The nanobody covers a mixed surface on its target, a bacterial plasmid stabilization system protein: a largely nonpolar strand and helix near the N-terminus, neighbouring strands, and loops bearing acidic side chains.

Target sequence: MPQLIWTPAALQDIQRLYRFLAEKDLNSAKRAVATIRHSVNILAHQPQVGRPVEEMDTEFREWPIDFGNSGYIALYHFDGHTAVLLAVRHQSEAGY

Starting nanobody: EVQLVESGGGLVQPGGSLTLSCAASGFTFSSYLMAWYRQAPGKKRELVAGILTSGRTFYADSVKGRFTISRDNAKNSVYLQMNSLRAEDTAVYYCAAFTGTGDIDNEEEYWGQGTLVTVSS

Computed backbone of the complex, before any changes:
């Protein structure tokens, strides 16, 4: 019964992140996507584990995802009942 | 054949209001999540609001308190009431229907053609 809702934008982010890595190393791209999917699946059962985003309403939360020496950040909305995955980005994308 | 047809776009002054409609056909409307996205020139398409099959809603932070999404399963329609419009709300607004599974092989995702909203004095 618990579930994580994936928005179209979040799914597009996964595909974008995959394509970026696949140009350099296909096995790394597959592992990255698998790692992201496994990690965000926690939100389906424990949606409160993410941290509020300081600049946003308290219902917006971020969940960090480790991958090798880098990582990803999942943005989701949780209203106390349903978690909705809004976006996924590489941690360095905010610095470009 | 799946169709999502947006309507209600137009030119409106800052502070004004506008109601967008999206008429759906070709699928079991009550079983799909519905959302509004928008895209301004030169920008990425961004979420505006979504409504679950349960009727629960979520909003982009930039529109919360100003916009209200609703659905009418009897009319196979989703609506976006936009109040207190600002110039930065100018965009093409798209209706989307999706299953939300996250499984690329089983995800269903449909898009309308869009309706233009221009907020200008």
């Amino acid at each position: 019964m618990p579930q994580l809702i994936w928005t179209p934008a979040a799914l597009q982010d996964i595909q974008r992140l995959y394509r970026f890595l696949a140009e350099k190393d296909l096995n790394s791209a597959k592992r990255a996507v698998a790692t992201i999917r496994h990690s965000v699946n926690i939100l389906a059962h424990q949606p409160q584990v993410g941290r509020p985003v300081e600049e946003m309403d308290t219902e917006f939360r971020e969940w960090p995802i480790d991958f090798g020496n880098s990582g990803y950040i999942a943005l989701y909305h949780f209203d106390g009942h349903t978690a909705v995955l809004l976006a996924v980005r590489h941690q360095s994308e905010a610095g470009y | 054949e799946v169709q999502l047809v947006e309507s209600g776009g137009g030119l409106v002054q800052p502070g004004g209001s506008l109601t967008l409609s999206c008429a759906a056909s070709g699928f079991t409307f009550s079983s799909y999540l519905m959302a509004w996205y928008r895209q301004a020139p030169g920008k990425k398409r961004e979420l505006v609001a979504g409504i679950l099959t349960s009727g629960r809603t979520f909003y982009a932070d930039s529109v919360k308190g100003r916009f209200t999404i609703s659905r009418d399963n009897a009319k196979n329609s989703v609506y976006l009431q936009m109040n207190s419009l600002r110039a930065e709300d100018t965009a093409v607004y798209y209706c989307a229907a999706f299953t939300g599974t996250g499984d690329i092989d089983n995800e269903e995702e449909y898009w309308g053609q869009g309706t233009l909203v221009t907020v200008s004095s």

Every structure and outcome here is computed rather than measured. Numbering runs sequentially along each chain, not by an antibody scheme, and residues belong to the nanobody unless marked as the target's. Each round alters the template, the best design so far.

## Round 1

Problem: Assess whether Y59R with F98Q damages predicted binding.

Solution: It does, severely. In CDR2, R59 gains salt bridges to target D57 and E59. In CDR3, Q98 trades packing against target T7 for a hydrogen bond to the target W6 backbone. Contacts with target I5 and A9 disappear, so lost nonpolar packing may outweigh the polar gains. The template stays.

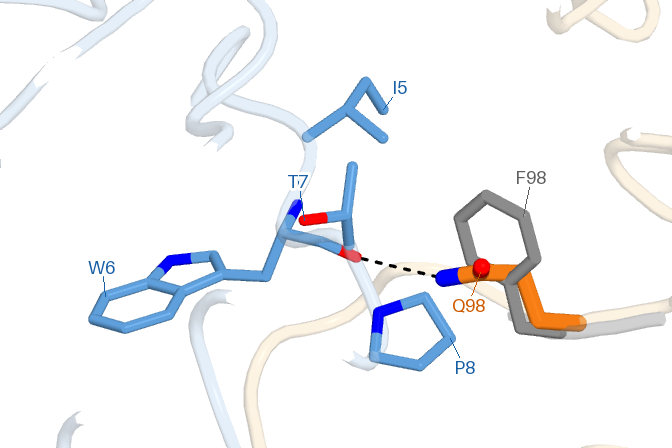
F98Q beside target W6, T7 and P8, with the old side chain gray, the new one orange and target residues blue. These views use one predicted model apiece and draw its polar contacts as dashes; the description keeps to bonds found in a majority of the models.

## Round 2

Problem: In what direction, if any, would E107Y with E109V move predicted binding?

Solution: Upward. In CDR3, Y107 keeps the glutamate's contact with target L11 and adds packing and a backbone hydrogen bond at target W6. V109 meets target P8, as E109 does. Uncharged side chains probably suit this nonpolar patch better. Both substitutions enter the template.

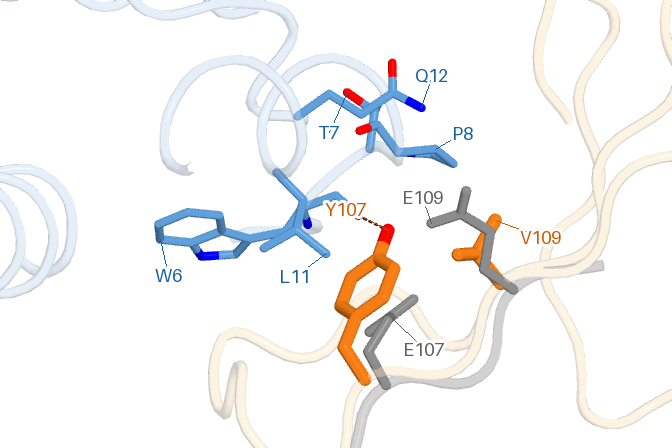
E107Y and E109V beside target W6, P8 and L11.

## Round 3

Problem: Does the R56G, F58R variant gain or lose predicted affinity?

Solution: It loses a great deal, and cannot be placed reliably on the target. In the template's CDR2, R56 pairs with target D79, while F58 rests against target T7, H77, V84 and L86. Removing a salt bridge and bringing charge to a mostly nonpolar patch could both hurt. Neither substitution is kept.

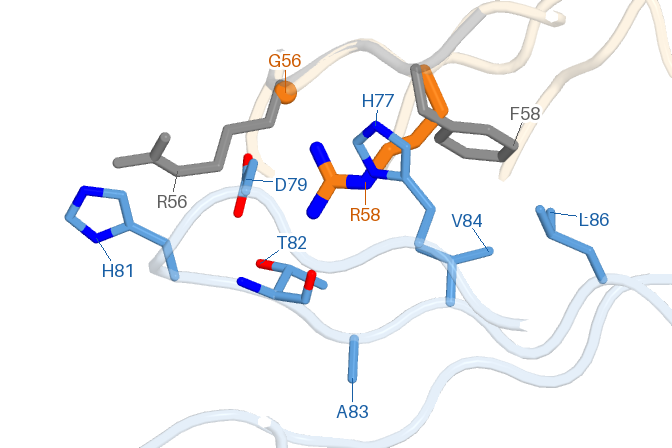
R56G and F58R, laid onto the template's pose, near target H77, D79 and V84.

## Round 4

Problem: Is the target predicted to be bound less tightly after F98A with G102I?

Solution: No, about equally tightly. A98 keeps target P8 but loses target T7. In place of glycine's backbone hydrogen bond to target R37, I102 in CDR3 lies against target W6, L11, I14 and R37. Gains and losses may cancel, and the template stays.

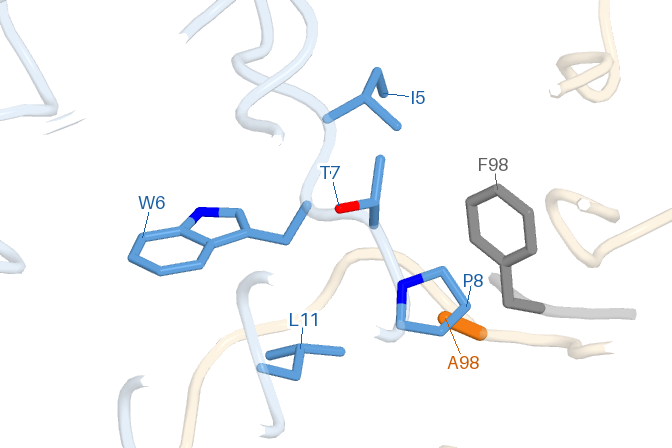
F98A beside target T7 and P8.

## Round 5

Problem: Does Y107R with V109E bring about stronger binding than the template's?

Solution: No, predicted binding weakens sharply, and the pose is uncertain. The tyrosine on target W6 and L11 and the valine on target P8 both give way to charged residues, which plausibly fit this greasy surface poorly. Both substitutions are dropped.

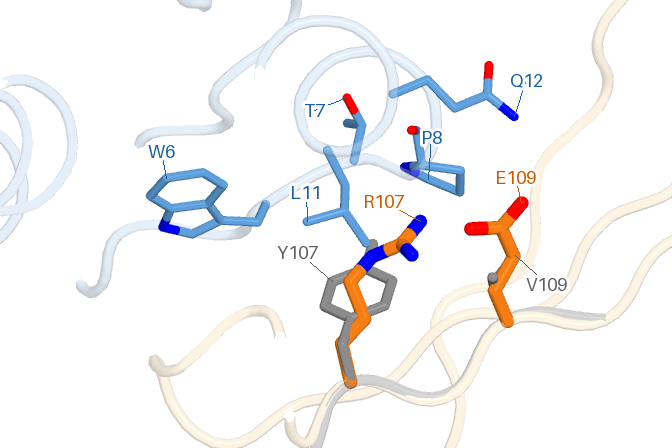
Y107R and V109E, laid onto the template's pose, near target W6, P8 and L11.

## Round 6

Problem: Does R56N with I104D reduce predicted binding?

Solution: Yes, greatly. N56 gives up the salt bridge to target D79 and the contacts with target H81. In CDR3, D104 forms a salt bridge with target R37 but loses isoleucine's packing against target L11. The new charge pair apparently cannot repay these losses. The template stays.

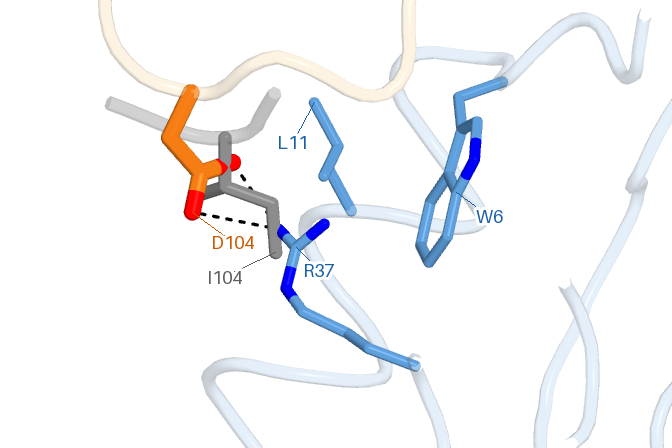
I104D beside target W6, L11 and R37.

## Round 7

Problem: Assess whether G100Y with Y107K damages predicted binding.

Solution: It does, badly, leaving no dependable pose. In the template, G100 of CDR3 hydrogen-bonds with target W6, backbone to backbone. A bulky ring may block that close approach, while K107 removes an aromatic partner of the same tryptophan. Neither is kept.

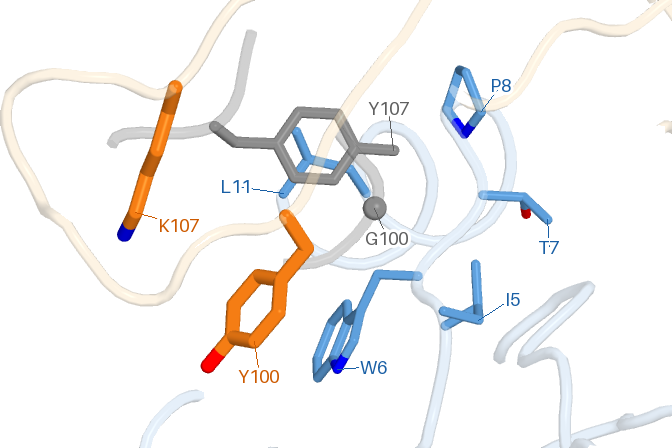
G100Y and Y107K, laid onto the template's pose, near target W6 and L11.

## Round 8

Problem: In what direction, if any, would F58Y with G102D move predicted binding?

Solution: Upward. Y58 still covers target H77, V84 and L86, though no longer target T7. D102 keeps the backbone hydrogen bond to target R37 and adds packing against target W6. That contact may help, but neither substitution is tested alone. Both enter the template.

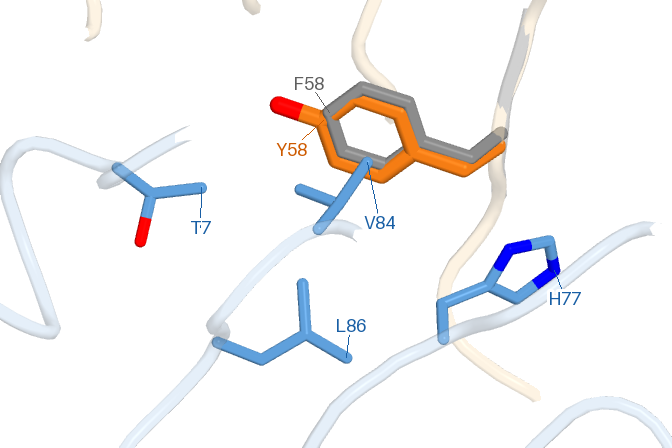
F58Y beside target H77, V84 and L86.

## Round 9

Problem: Does the L33N, Y58L variant gain or lose predicted affinity?

Solution: It gains affinity. The altered residues do not explain why: N33 in CDR1 nearly lets go of target I5, and L58 keeps target H77 and V84 but loses target L86. However, L52 now reaches target I5, and F98 and I104 reach target W6, suggesting that the interface settles more snugly. Both substitutions carry forward.

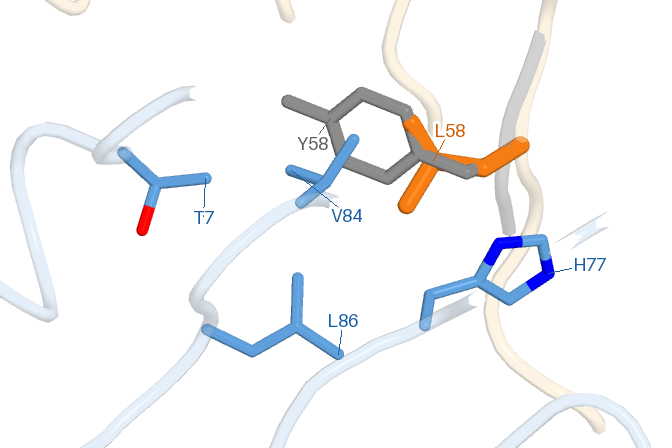
Y58L beside target H77, V84 and L86.

## Round 10

Problem: Is the target predicted to be bound less tightly after Y59I with G100N?

Solution: Yes, less tightly. Position 59 only grazes target F60 either way. N100 loses the backbone bond to target W6, and D102 loses its hold on target W6 and R37. A displaced CDR3 is the likely cost, despite a new salt bridge from D105 to target R37. The template stays.

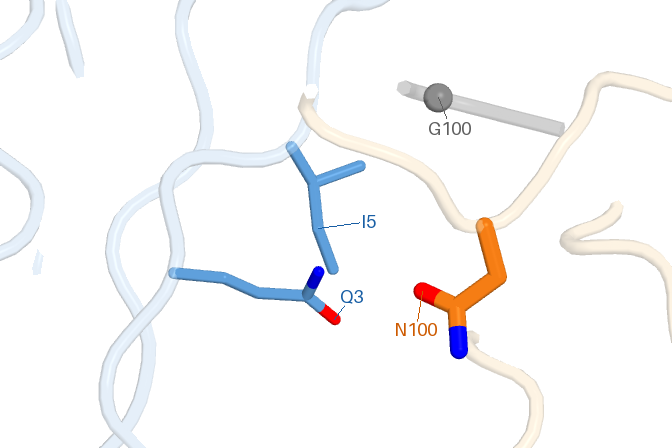
G100N near target Q3 and I5, with the template laid onto the new pose.

## Round 11

Problem: Does G100Y with V109W bring about stronger binding than the template's?

Solution: No, predicted binding is far weaker. W109 extends from target P8 to target L11, but Y100 forfeits the backbone bond to target W6, and D102 also leaves that residue. Extra nonpolar contact seems a poor exchange for backbone pairing. Neither substitution is kept.

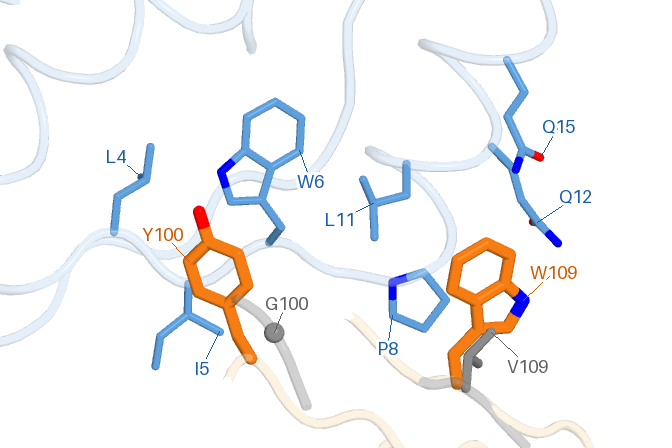
G100Y and V109W beside target W6, P8 and L11.

## Round 12

Problem: Does R56N with Y107L reduce predicted binding?

Solution: Yes, it does. N56 offers target D79 a hydrogen bond in place of a salt bridge. L107 still touches target W6 and L11 but lacks tyrosine's hydrogen bonds to the target backbone, and pairing with target W6 slips from G100 to T101. Any of these could contribute. The template stays.

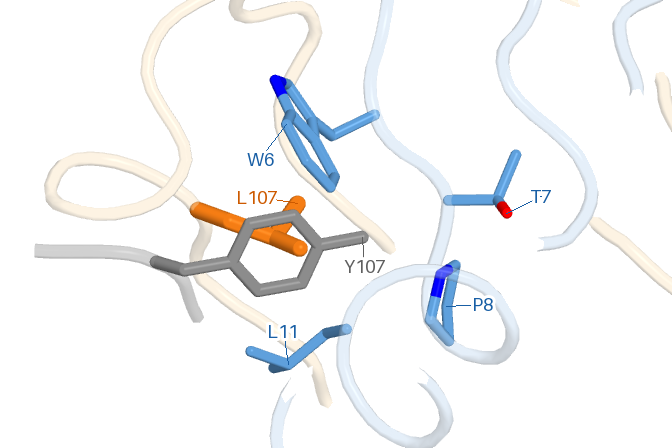
Y107L beside target W6, T7 and L11.

## Round 13

Problem: Assess whether G100V with I104V damages predicted binding.

Solution: It does; binding suffers. The V100 backbone bonds to target Q3 instead of target W6. The shorter V104 retains target R37 but no longer reaches target W6 or L11. Both substitutions appear to loosen the grip around the tryptophan, and both are dropped.

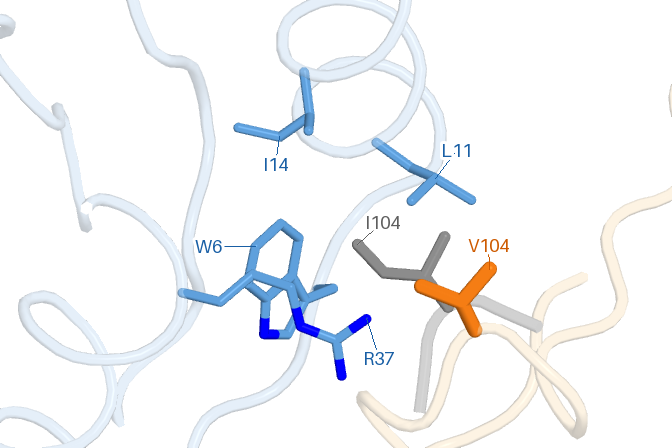
I104V beside target W6, L11 and R37.

## Round 14

Problem: In what direction, if any, would G100M with V109A move predicted binding?

Solution: Downward. A109 still meets target P8, but M100 loses the backbone bond to target W6, and D102 parts from target W6 and R37. The resemblance to round 10 points to the missing glycine as the likelier cause. The template stays.

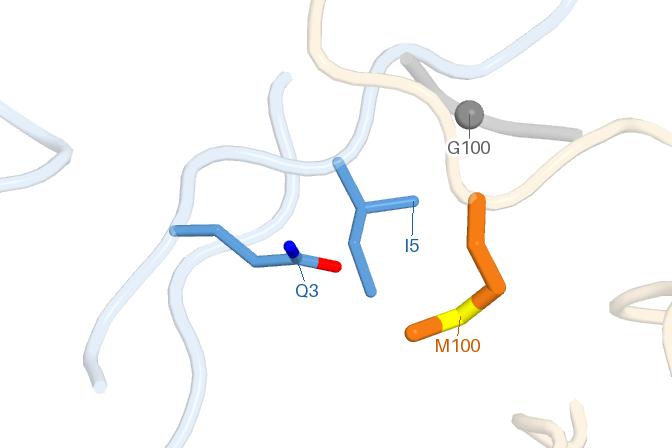
G100M near target Q3 and I5, with the template laid onto the new pose.

## Round 15

Problem: Does the F98Y, Y107M variant gain or lose predicted affinity?

Solution: Neither; it is about unchanged. Y98 covers target W6, T7 and P8 just as phenylalanine does. M107 lies against those same residues, giving up target L11 and tyrosine's hydrogen bonds, so packing may be able to replace those bonds. The template stays.

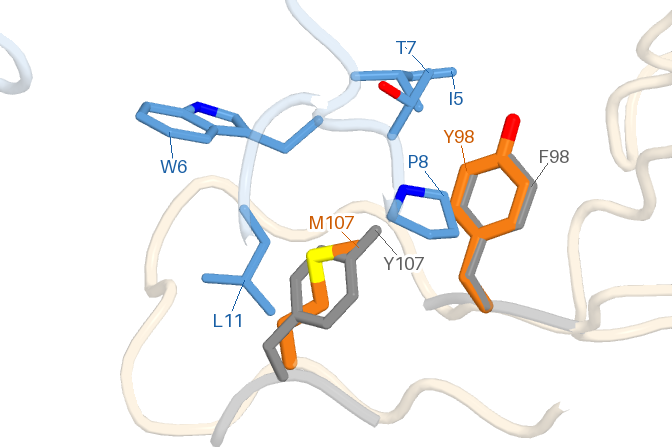
F98Y and Y107M beside target W6, T7 and P8.

## Round 16

Problem: Is the target predicted to be bound less tightly after D103Q with I104F?

Solution: No, about equally tightly. Position 103 in CDR3 only skims target R37 in either form. F104 preserves isoleucine's contacts with target W6, L11 and R37, suggesting that either large nonpolar side chain serves. Neither substitution is adopted.

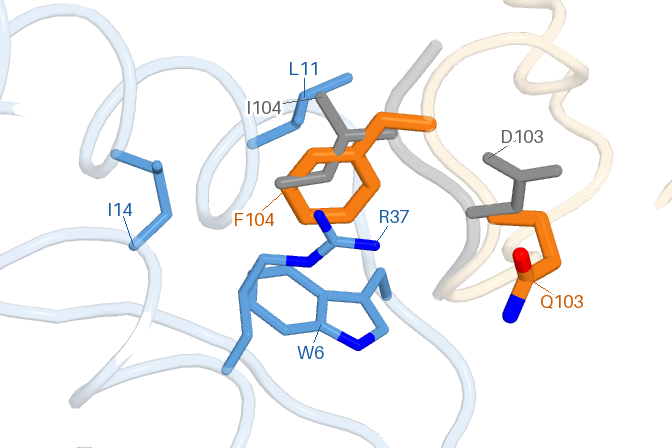
D103Q and I104F beside target W6, L11 and R37.

## Round 17

Problem: Does F98I with D102W bring about stronger binding than the template's?

Solution: No, predicted binding falls steeply, with no trustworthy pose to explain it. In the template, F98 spans target W6 to P8, and D102 meets target W6 and R37. Branched isoleucine may fit poorly, or tryptophan may be too large. Both are dropped.

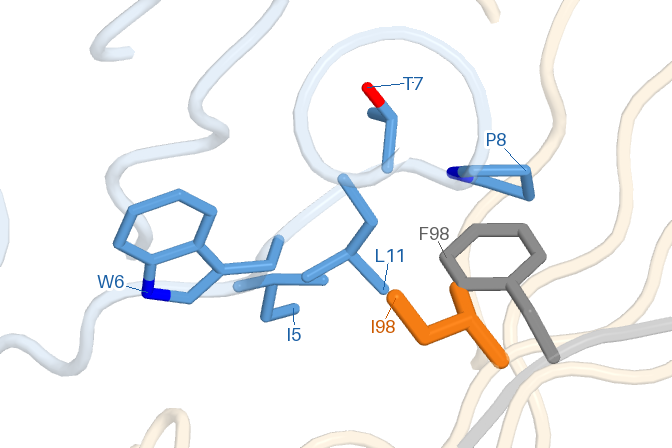
F98I beside target W6, T7 and P8.

## Round 18

Problem: Does L58S with Y107Q reduce predicted binding?

Solution: Yes, greatly. S58 keeps target H77 but loses target V84. Q107 keeps target L11 but loses the packing against target W6 and the hydrogen bonds to the target backbone. Thinning two nonpolar patches at once probably accounts for the drop. The template stays.

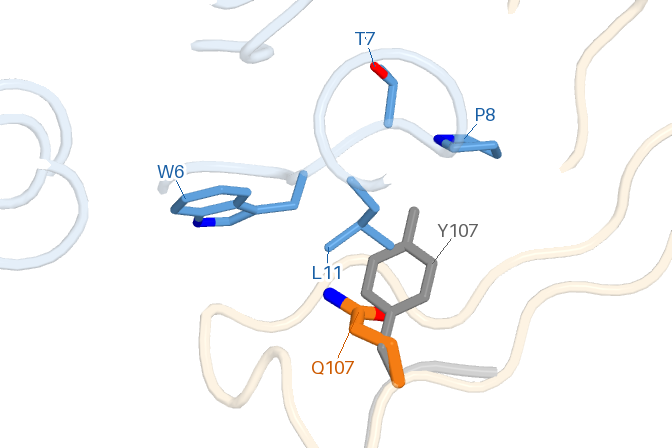
Y107Q beside target W6, T7 and L11.

## Round 19

Problem: Assess whether D102Y with Y107E damages predicted binding.

Solution: It doesn't; binding is roughly stable. E107 leaves target W6 and L11 and merely brushes target Q15. Y102 now covers target W6, L11 and R37, while I104 loses those very contacts. The new ring may compensate for the one removed. The template stays.

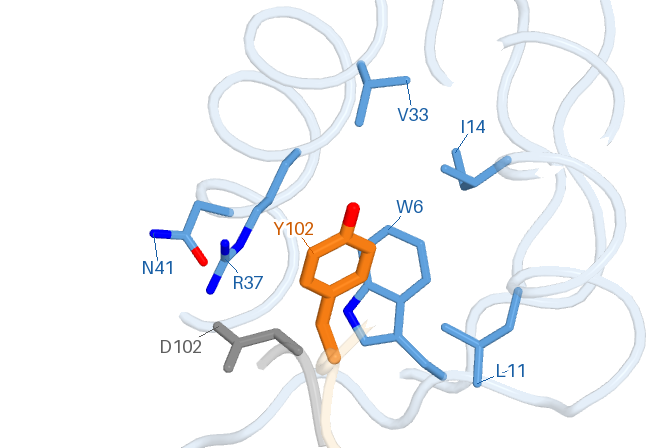
D102Y beside target W6, L11 and R37.

## What the target wants

The best design overall comes from round 9. It carries L33N, F58L, G102D, E107Y and E109V, and is predicted to bind far better than the start.

Final nanobody: EVQLVESGGGLVQPGGSLTLSCAASGFTFSSYNMAWYRQAPGKKRELVAGILTSGRTLYADSVKGRFTISRDNAKNSVYLQMNSLRAEDTAVYYCAAFTGTDDIDNYEVYWGQGTLVTVSS

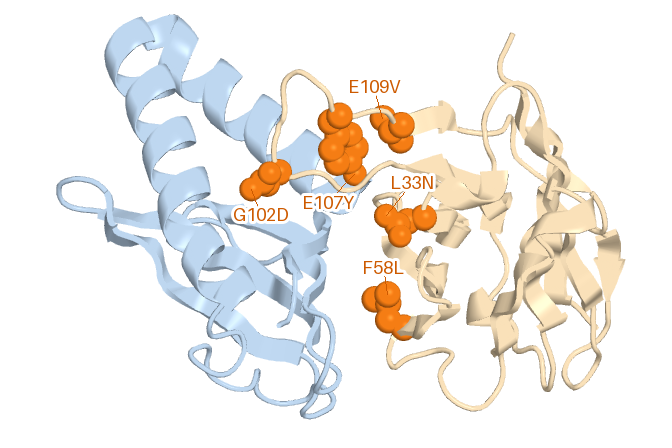
The final complex, with the target pale blue, the nanobody pale orange and side chains that differ from the start as orange spheres.

The predictions favor a CDR3 that hugs target W6, P8 and L11. Glycine at 100 allows backbone pairing, and every variant replacing it fares worse. Around it, the preferred residues are an aromatic at 98, isoleucine or phenylalanine at 104, tyrosine or methionine at 107, and valine at 109. Position 102 accepts aspartate, and isoleucine or tyrosine there may offset packing lost nearby.

Outside CDR3, the predictions favor arginine at 56 facing target D79, and leucine or an aromatic at 58 over target H77 and V84. The framework adds contacts that no round tests directly: Y37 with target A9, W111 with target P8, and K64 with target D57 and E59.

The predictions argue against any side chain at 100, the loss of R56, a charged or small polar residue at 58, and giving up nonpolar contact without replacing it, even for a new salt bridge. Because the substitutions all come in pairs, each single-position preference remains an inference.